# Reshaping a nanobody against a plant E3 ubiquitin transferase

A phenylalanine, flanked by leucines and valines and edged by acidic residues, marks this site on a RING-type E3 ubiquitin transferase from flowering plants (Mesangiospermae). The binder is a nanobody, numbered sequentially along its chain. All the complexes here are models, and every binding outcome is a prediction drawn from them.

Target sequence: MQEHAVTALLNLSIRDENKGNIVSSGAVPGIVHVLRTGSMEARENAAATLFSLSVVDEYKVTIGASGAIPPLVLLLNEGTQRGKKDAVTALFNLCIYLGNKGKAFRAGIVPTLMQLLTEPGGGMVDEALALLAILASHPEGRAAIGTAKAVPVLVEFIRLGSPRNKENAAAVLEHLCAGEQHHLSEAKELGIMEPLADLAQNGTDRGKRKAAQLLEQLSRFFEQQQEGSGTGTG

Starting binder: QVQLQESGGGLVQAGGSLRLSCAASGNTLSDSGAGWYRQAPGKEREFVAAIILGNTKDYADSVKGRFTISRDNAKNTVYLQMNSLKPEDTAVYYCASSSYIYWGQGTQVTVSS

Folding the sequences together gives this model.
């Protein structure tokens, strides 16, 4: 019974004129209840519905306040490939709003995303990197990503990944390095300079900008080490 | 110095399959990433597929569901299985690895309609 209601809401939510009616009718708490407790198919339809609604900025607040983020993170971890895609896409939209980032960190979103980056098969790497780039702008996100030992993973995506994945990996790394300089030292030891030079020349527009920012940070870091060494002993 | 040797290219009709191989001489690929890129005449080299950190796979949108990258650590070889080939897949295919700083000579793939 609840499954059919969520499926109907999903179909209605696709049209923009229906999204406001769905939210104003008070349906979001019921959708979240199905997301927590339904069959896998019903949970995945609930996630798709929340994704559809979450494209509207004001509903990001309502959906987050209704407790959707913990069961979305759980579905991201245990769902089918379809359910994981709907969950990560909903989480991406929800975490554009700053007030939802804290809820996502407490739900364990960063370890879950890092697991997706390192799993065989790799079906979710695009989405995981994009969401990590959103979360890395926040100090709590940077700390969690650093704790997950992300730098080797990010450097490898910058070296060998698709253009979009290079872009997002560079964005995450740029945030990490802006927060703590020891990430710059680690990235340099992993050989990031040539991949970054290539990304700065040949990447997407955003990839080029992030690579240029990282190269600038590395250049200043290297200059400071030379100056410190020269003034210390010559 | 590491040399990468691509092989397995050829002429195939649309809808057909090919399997490309990339063997590394002397060095192991087991802990390194590896990838495939391609360049059609008059175009820039573009990403096809990669194995990140030994096992995580990344694919270009244009090849998802049709191409599969894999690794045989015992043979120190990375493969690209290409199914449902289309004329737009026609290109020279290049292998790269995390420890390799320049491109090999590639292998030609030609898909006729």

## 1. Ser98Asp and Ile101Leu

Do Ser98Asp and Ile101Leu impair binding? Yes, predicted binding is severely impaired. The binder's Ser98, in CDR3, hydrogen-bonds to the target's Glu156, while Ile101 only grazes the target's Glu194. The variant has no reliable placement. Aspartate might repel Glu156, though the mutations are not tested separately.

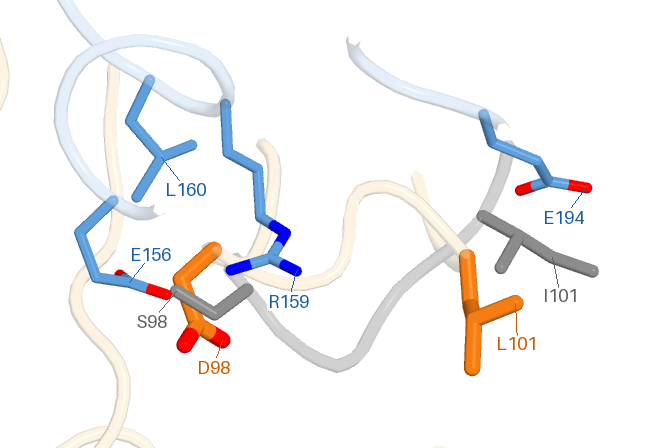
Ser98Asp and Ile101Leu overlaid on the earlier pose near Glu156 and Glu194, with old side chains gray, new ones orange and target residues blue. In every panel, a dashed line is a polar contact in that particular model; the text counts only contacts that most of the models share.

## 2. Leu53Arg and Ile101Ala

Is Leu53Arg with Ile101Ala affinity-enhancing, affinity-reducing or neutral? Affinity-reducing, by prediction. Leu53, in CDR2, rests against the target's Val153 and Glu156. Arginine could in principle pair with that glutamate, but no dependable pose emerges. Its length may be awkward here, or trimming Ile101 may contribute.

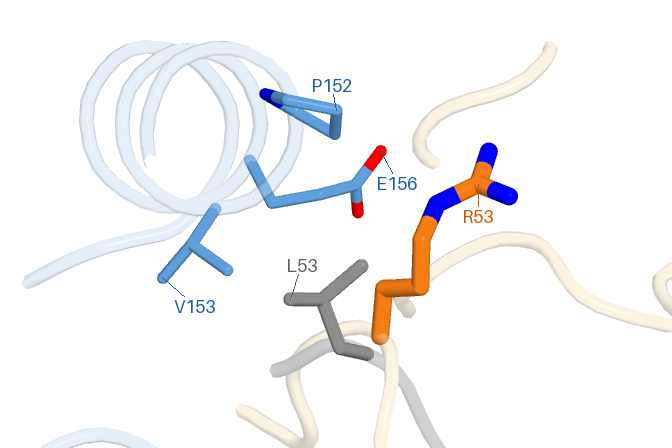
Leu53Arg beside the target's Pro152, Val153 and Glu156.

## 3. Ala34Val and Ile101Pro

What do Ala34Val and Ile101Pro do to binding? They enhance modelled binding, and the variant becomes the running best. Val34, in CDR1, brushes the target's Leu160 just as alanine does, and Pro101 has no lasting target contact. Elsewhere, the binder's Thr56 gains packing against the target's Leu117. The mutations may subtly reshape the loops, but their own contacts do not explain the gain.

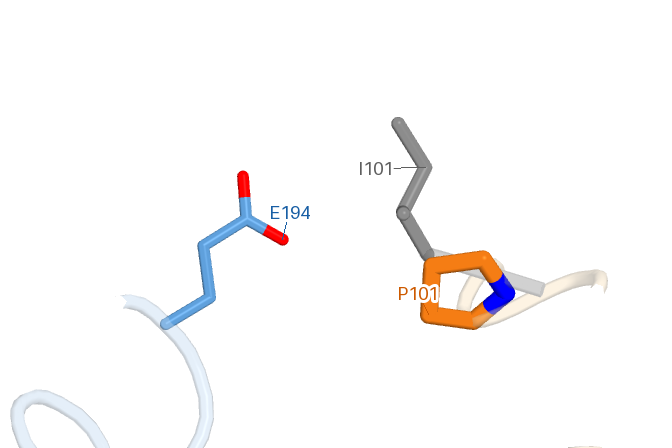
Ile101Pro with the target's Glu194.

## 4. Leu53Lys and Asp58Gln

Would a variant with Leu53Lys and Asp58Gln bind less well than the running best? Yes, far less well, the prediction says. In CDR2, Leu53 covers the target's Pro152, Val153 and Glu156, while Asp58 hydrogen-bonds to Asn165 and the Ser162 backbone. Glutamine would remove a negative charge near the target's Asp126, yet the variant finds no convincing pose. Its extra length may upset those bonds, and lysine may fit as poorly as arginine.

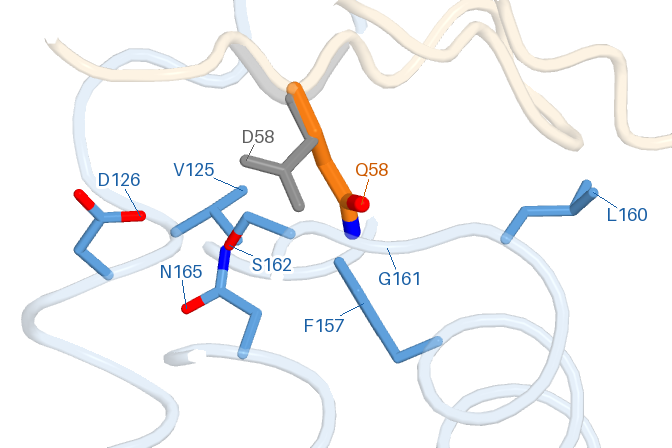
Asp58Gln overlaid on the earlier pose near the target's Asp126, Ser162 and Asn165.

## 5. Ile52His

If the running best acquires Ile52His, which way does binding move? Sharply downward, the model predicts. Ile52, in CDR2, nestles against the target's Glu156, Phe157 and Leu160. With histidine, the docking becomes uncertain. A flat, polar ring is probably a poor substitute for a branched hydrocarbon on this largely greasy surface.

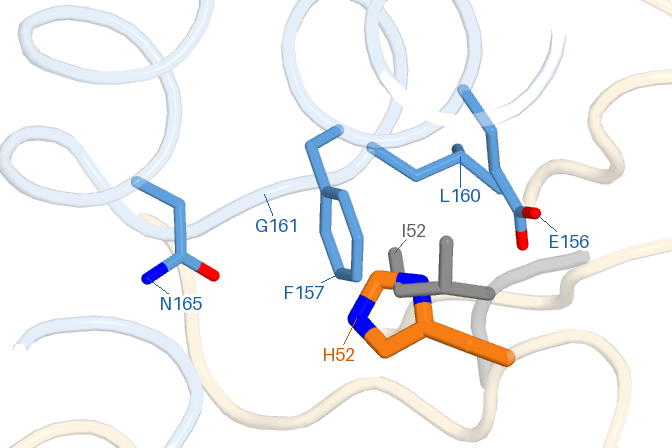
Ile52His against the target's Glu156, Phe157 and Leu160.

## 6. Asn55Trp and Lys57Tyr

Do Asn55Trp and Lys57Tyr impair binding? Yes, computed binding falls steeply. Both CDR2 positions skim the target, Asn55 at Glu119 and Pro120, and Lys57 at Gly121, Gly122 and Val125. The aromatic variant cannot be placed reliably. Large rings may crowd this edge of the site, though either mutation could be responsible.

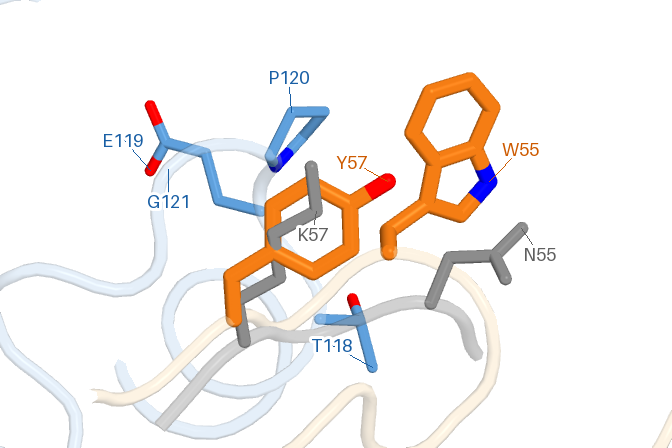
Asn55Trp and Lys57Tyr near the target's Glu119, Pro120 and Gly121.

## 7. Ala50Asn

Which category fits Ala50Asn: affinity-enhancing, affinity-reducing or neutral? It is predicted to be strongly affinity-reducing. The methyl group of Ala50, in CDR2, lies against the target's Leu160. Asparagine leaves no trustworthy pose, probably because it puts a larger, polar group against a side chain that cannot hydrogen-bond.

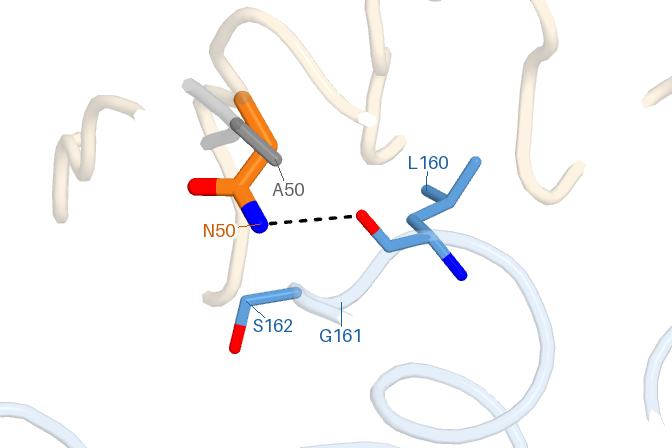
Ala50Asn next to the target's Leu160, Gly161 and Ser162.

## 8. Thr56Ser and Asp58Glu

How do Thr56Ser and Asp58Glu affect binding? They impair it in the model. In CDR2, Ser56 keeps threonine's hydrogen bond to the target's Leu117 backbone, but trades packing against Leu117 and Phe157 for Thr118. Glu58 leans on Val125 and drops aspartate's bonds to Ser162 and Asn165. The binder's Lys64 also loses its salt bridge to the target's Asp126. These losses apparently outweigh a new bond from the binder's Gly33 backbone to Glu156.

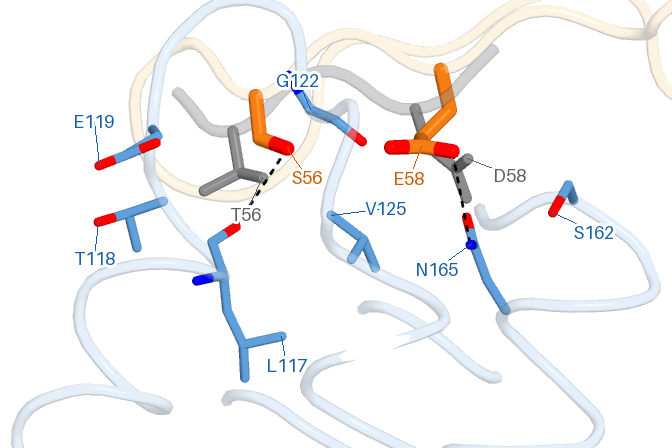
Thr56Ser and Asp58Glu among the target's Leu117, Thr118, Val125, Ser162 and Asn165.

## 9. Leu53Gly and Asn55Ser

Would a variant with Leu53Gly and Asn55Ser bind less well than the running best? No, it is expected to bind better, and both mutations are carried forward. Gly53 gives up leucine's packing against the target's Pro152, Val153 and Glu156, keeping only a light touch on Glu156. Ser55, like asparagine, stays at the fringe, near Thr118 and Pro120. The contacts offer no clear explanation, though smaller residues may let CDR2 settle more comfortably.

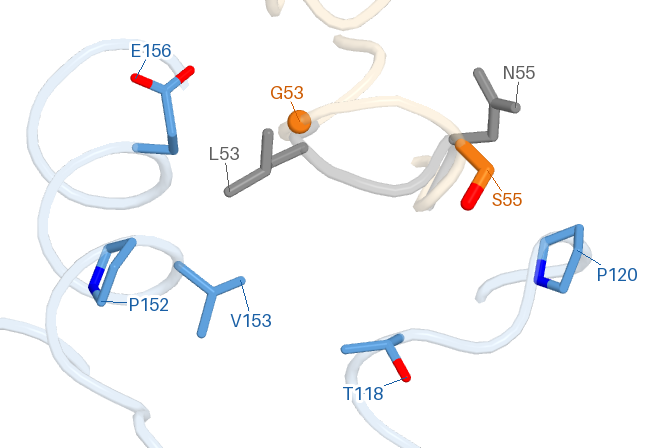
Leu53Gly and Asn55Ser near the target's Thr118, Pro120, Val153 and Glu156.

## 10. Lys57Leu

Supposing the running best acquires Lys57Leu, where does binding go? Far downward, according to the prediction. Lys57 only grazes the target's Pro120, Gly122 and Val125, yet leucine leaves the pose unresolved. Such faint contacts do not explain the loss. Since the variant containing Tyr57 also fares badly, lysine's charge or flexibility may matter.

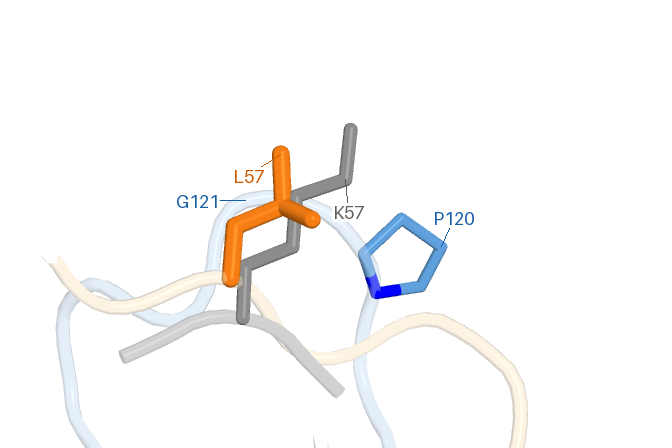
Lys57Leu beside the target's Pro120 and Gly121.

## 11. Ile52Arg and Ser55Leu

Do Ile52Arg and Ser55Leu impair binding? Yes, modelled binding suffers badly, and no credible pose remains. Arginine puts a long, charged chain where Ile52 meets the target's Glu156, Phe157 and Leu160, while leucine adds bulk where Ser55 brushes Thr118 and Pro120. The histidine result suggests that losing Ile52 could be enough, but Leu55 may share the blame.

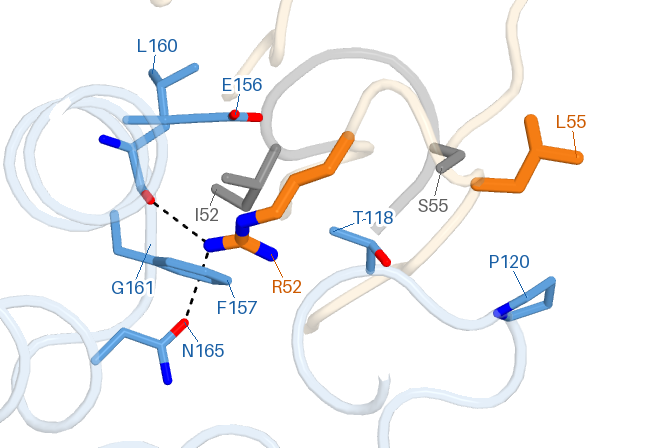
Ile52Arg and Ser55Leu near the target's Thr118, Pro120, Phe157 and Leu160.

## 12. Asp58Ser and Pro101Tyr

Should Asp58Ser with Pro101Tyr count as affinity-enhancing, affinity-reducing or neutral? Strongly affinity-reducing, as computed. In the running best, Asp58 lies against the target's Phe157 and hydrogen-bonds to Ser162 and Asn165, while Pro101 has no regular partner. The variant's placement is uncertain. Serine may be too short for those bonds, though tyrosine could also disturb CDR3.

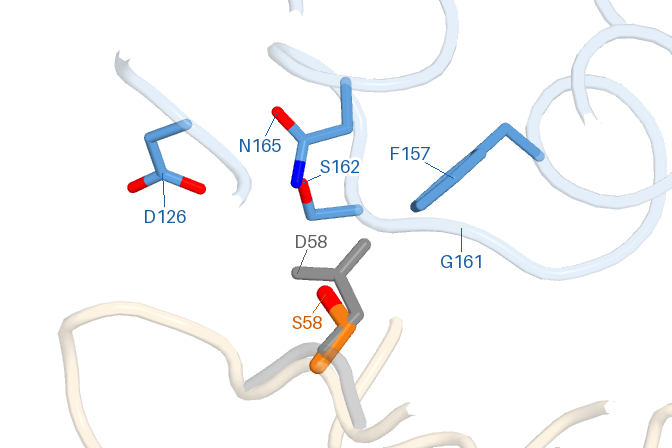
Asp58Ser overlaid on the earlier pose near the target's Phe157, Ser162 and Asn165.

## 13. Asp58Glu

What does Asp58Glu alone do to binding? It weakens predicted binding. Glutamate keeps a hydrogen bond to the target's Asn165 and reaches Val125, but loses Ser162 and Phe157. The salt bridge from the binder's Lys64 to Asp126 disappears again. New bonds form from the binder's Gly33 and Gly53 to Glu156, and from Ser55 to Thr118, but seemingly do not compensate. With the charge unchanged, side-chain length is the likely cause.

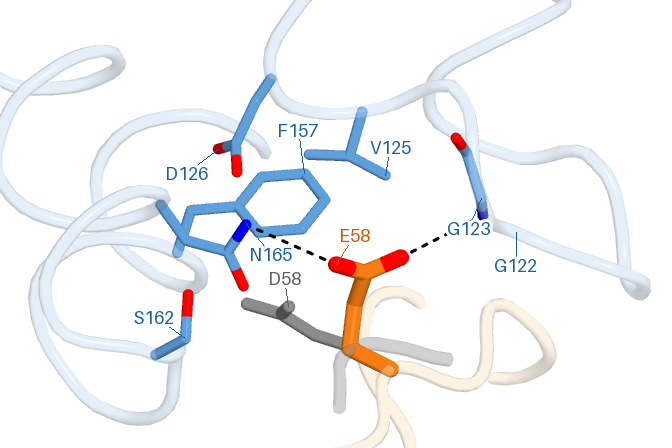
Asp58Glu among the target's Val125, Asp126, Phe157, Ser162 and Asn165.

## 14. Thr56Ile

Would the Thr56Ile variant bind less well than the running best? No, it is predicted to bind far better, and it becomes the running best. Isoleucine gives up threonine's hydrogen bond to the target's Leu117 backbone and instead presses against Leu117, Thr118, Val125, Val153 and Phe157. The binder's Gly33 also gains a backbone bond to Glu156, while its Phe47 loses contact with Pro163. Filling this mostly hydrophobic pocket appears to be worth much more than the lost bond.

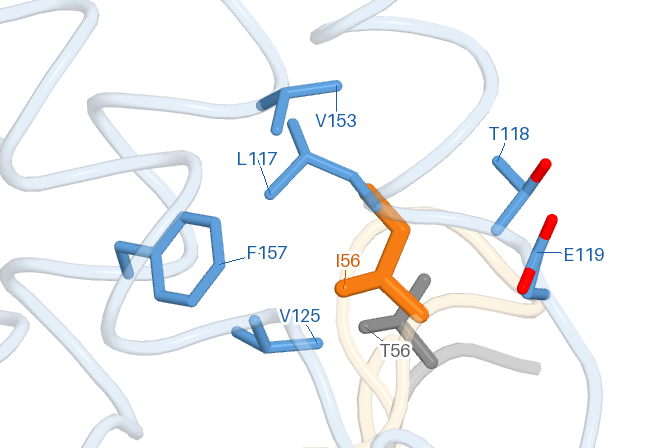
Thr56Ile amid the target's Leu117, Thr118, Val125, Val153 and Phe157.

## What does this target want from a binder?

The best design overall carries Ala34Val, Leu53Gly, Asn55Ser, Thr56Ile and Ile101Pro. Its interface is modelled with confidence, and it is predicted to bind far better than the starting nanobody.

Final binder: QVQLQESGGGLVQAGGSLRLSCAASGNTLSDSGVGWYRQAPGKEREFVAAIIGGSIKDYADSVKGRFTISRDNAKNTVYLQMNSLKPEDTAVYYCASSSYPYWGQGTQVTVSS

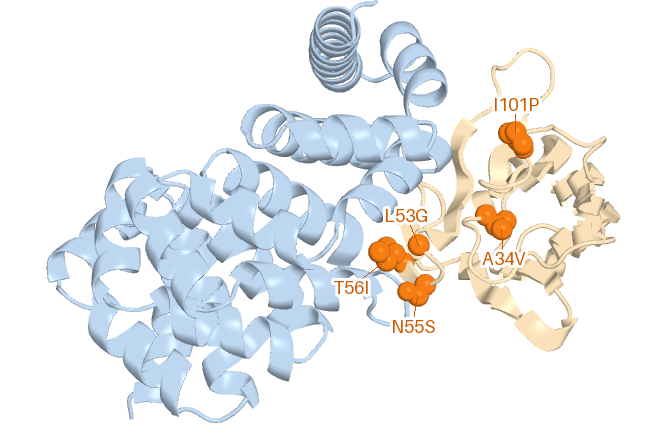
The final complex, with the target pale blue, the binder pale orange and side chains that differ from the start as orange spheres.

The predictions favor a hydrophobic core built from CDR2: binder Ile56 in the pocket between the target's Leu117, Val125, Val153 and Phe157, Ile52 against Phe157, and a small Ala50 against Leu160. Around it, they favor aspartate at binder position 58, bonding to the target's Ser162 and Asn165 despite the nearby Asp126. They also favor keeping Lys57 and, as a pair, the small Gly53 and Ser55.

The binder's Ser98 and the backbones of Gly33 and Gly53 hydrogen-bond to the target's Glu156. In the framework, Tyr37 bonds to the Leu160 backbone, Phe47 covers Gly161 and Ser162, and Asp61 and Lys64 form salt bridges with Arg164 and Asp126 respectively, though none of these framework residues is varied.

The predictions disfavor polar replacements at binder positions 50 and 52, leucine at 57 and glutamate at 58. Less certainly, because these mutations come in pairs, they disfavor long basic chains at 53, bulk at 55 and an acid at 98.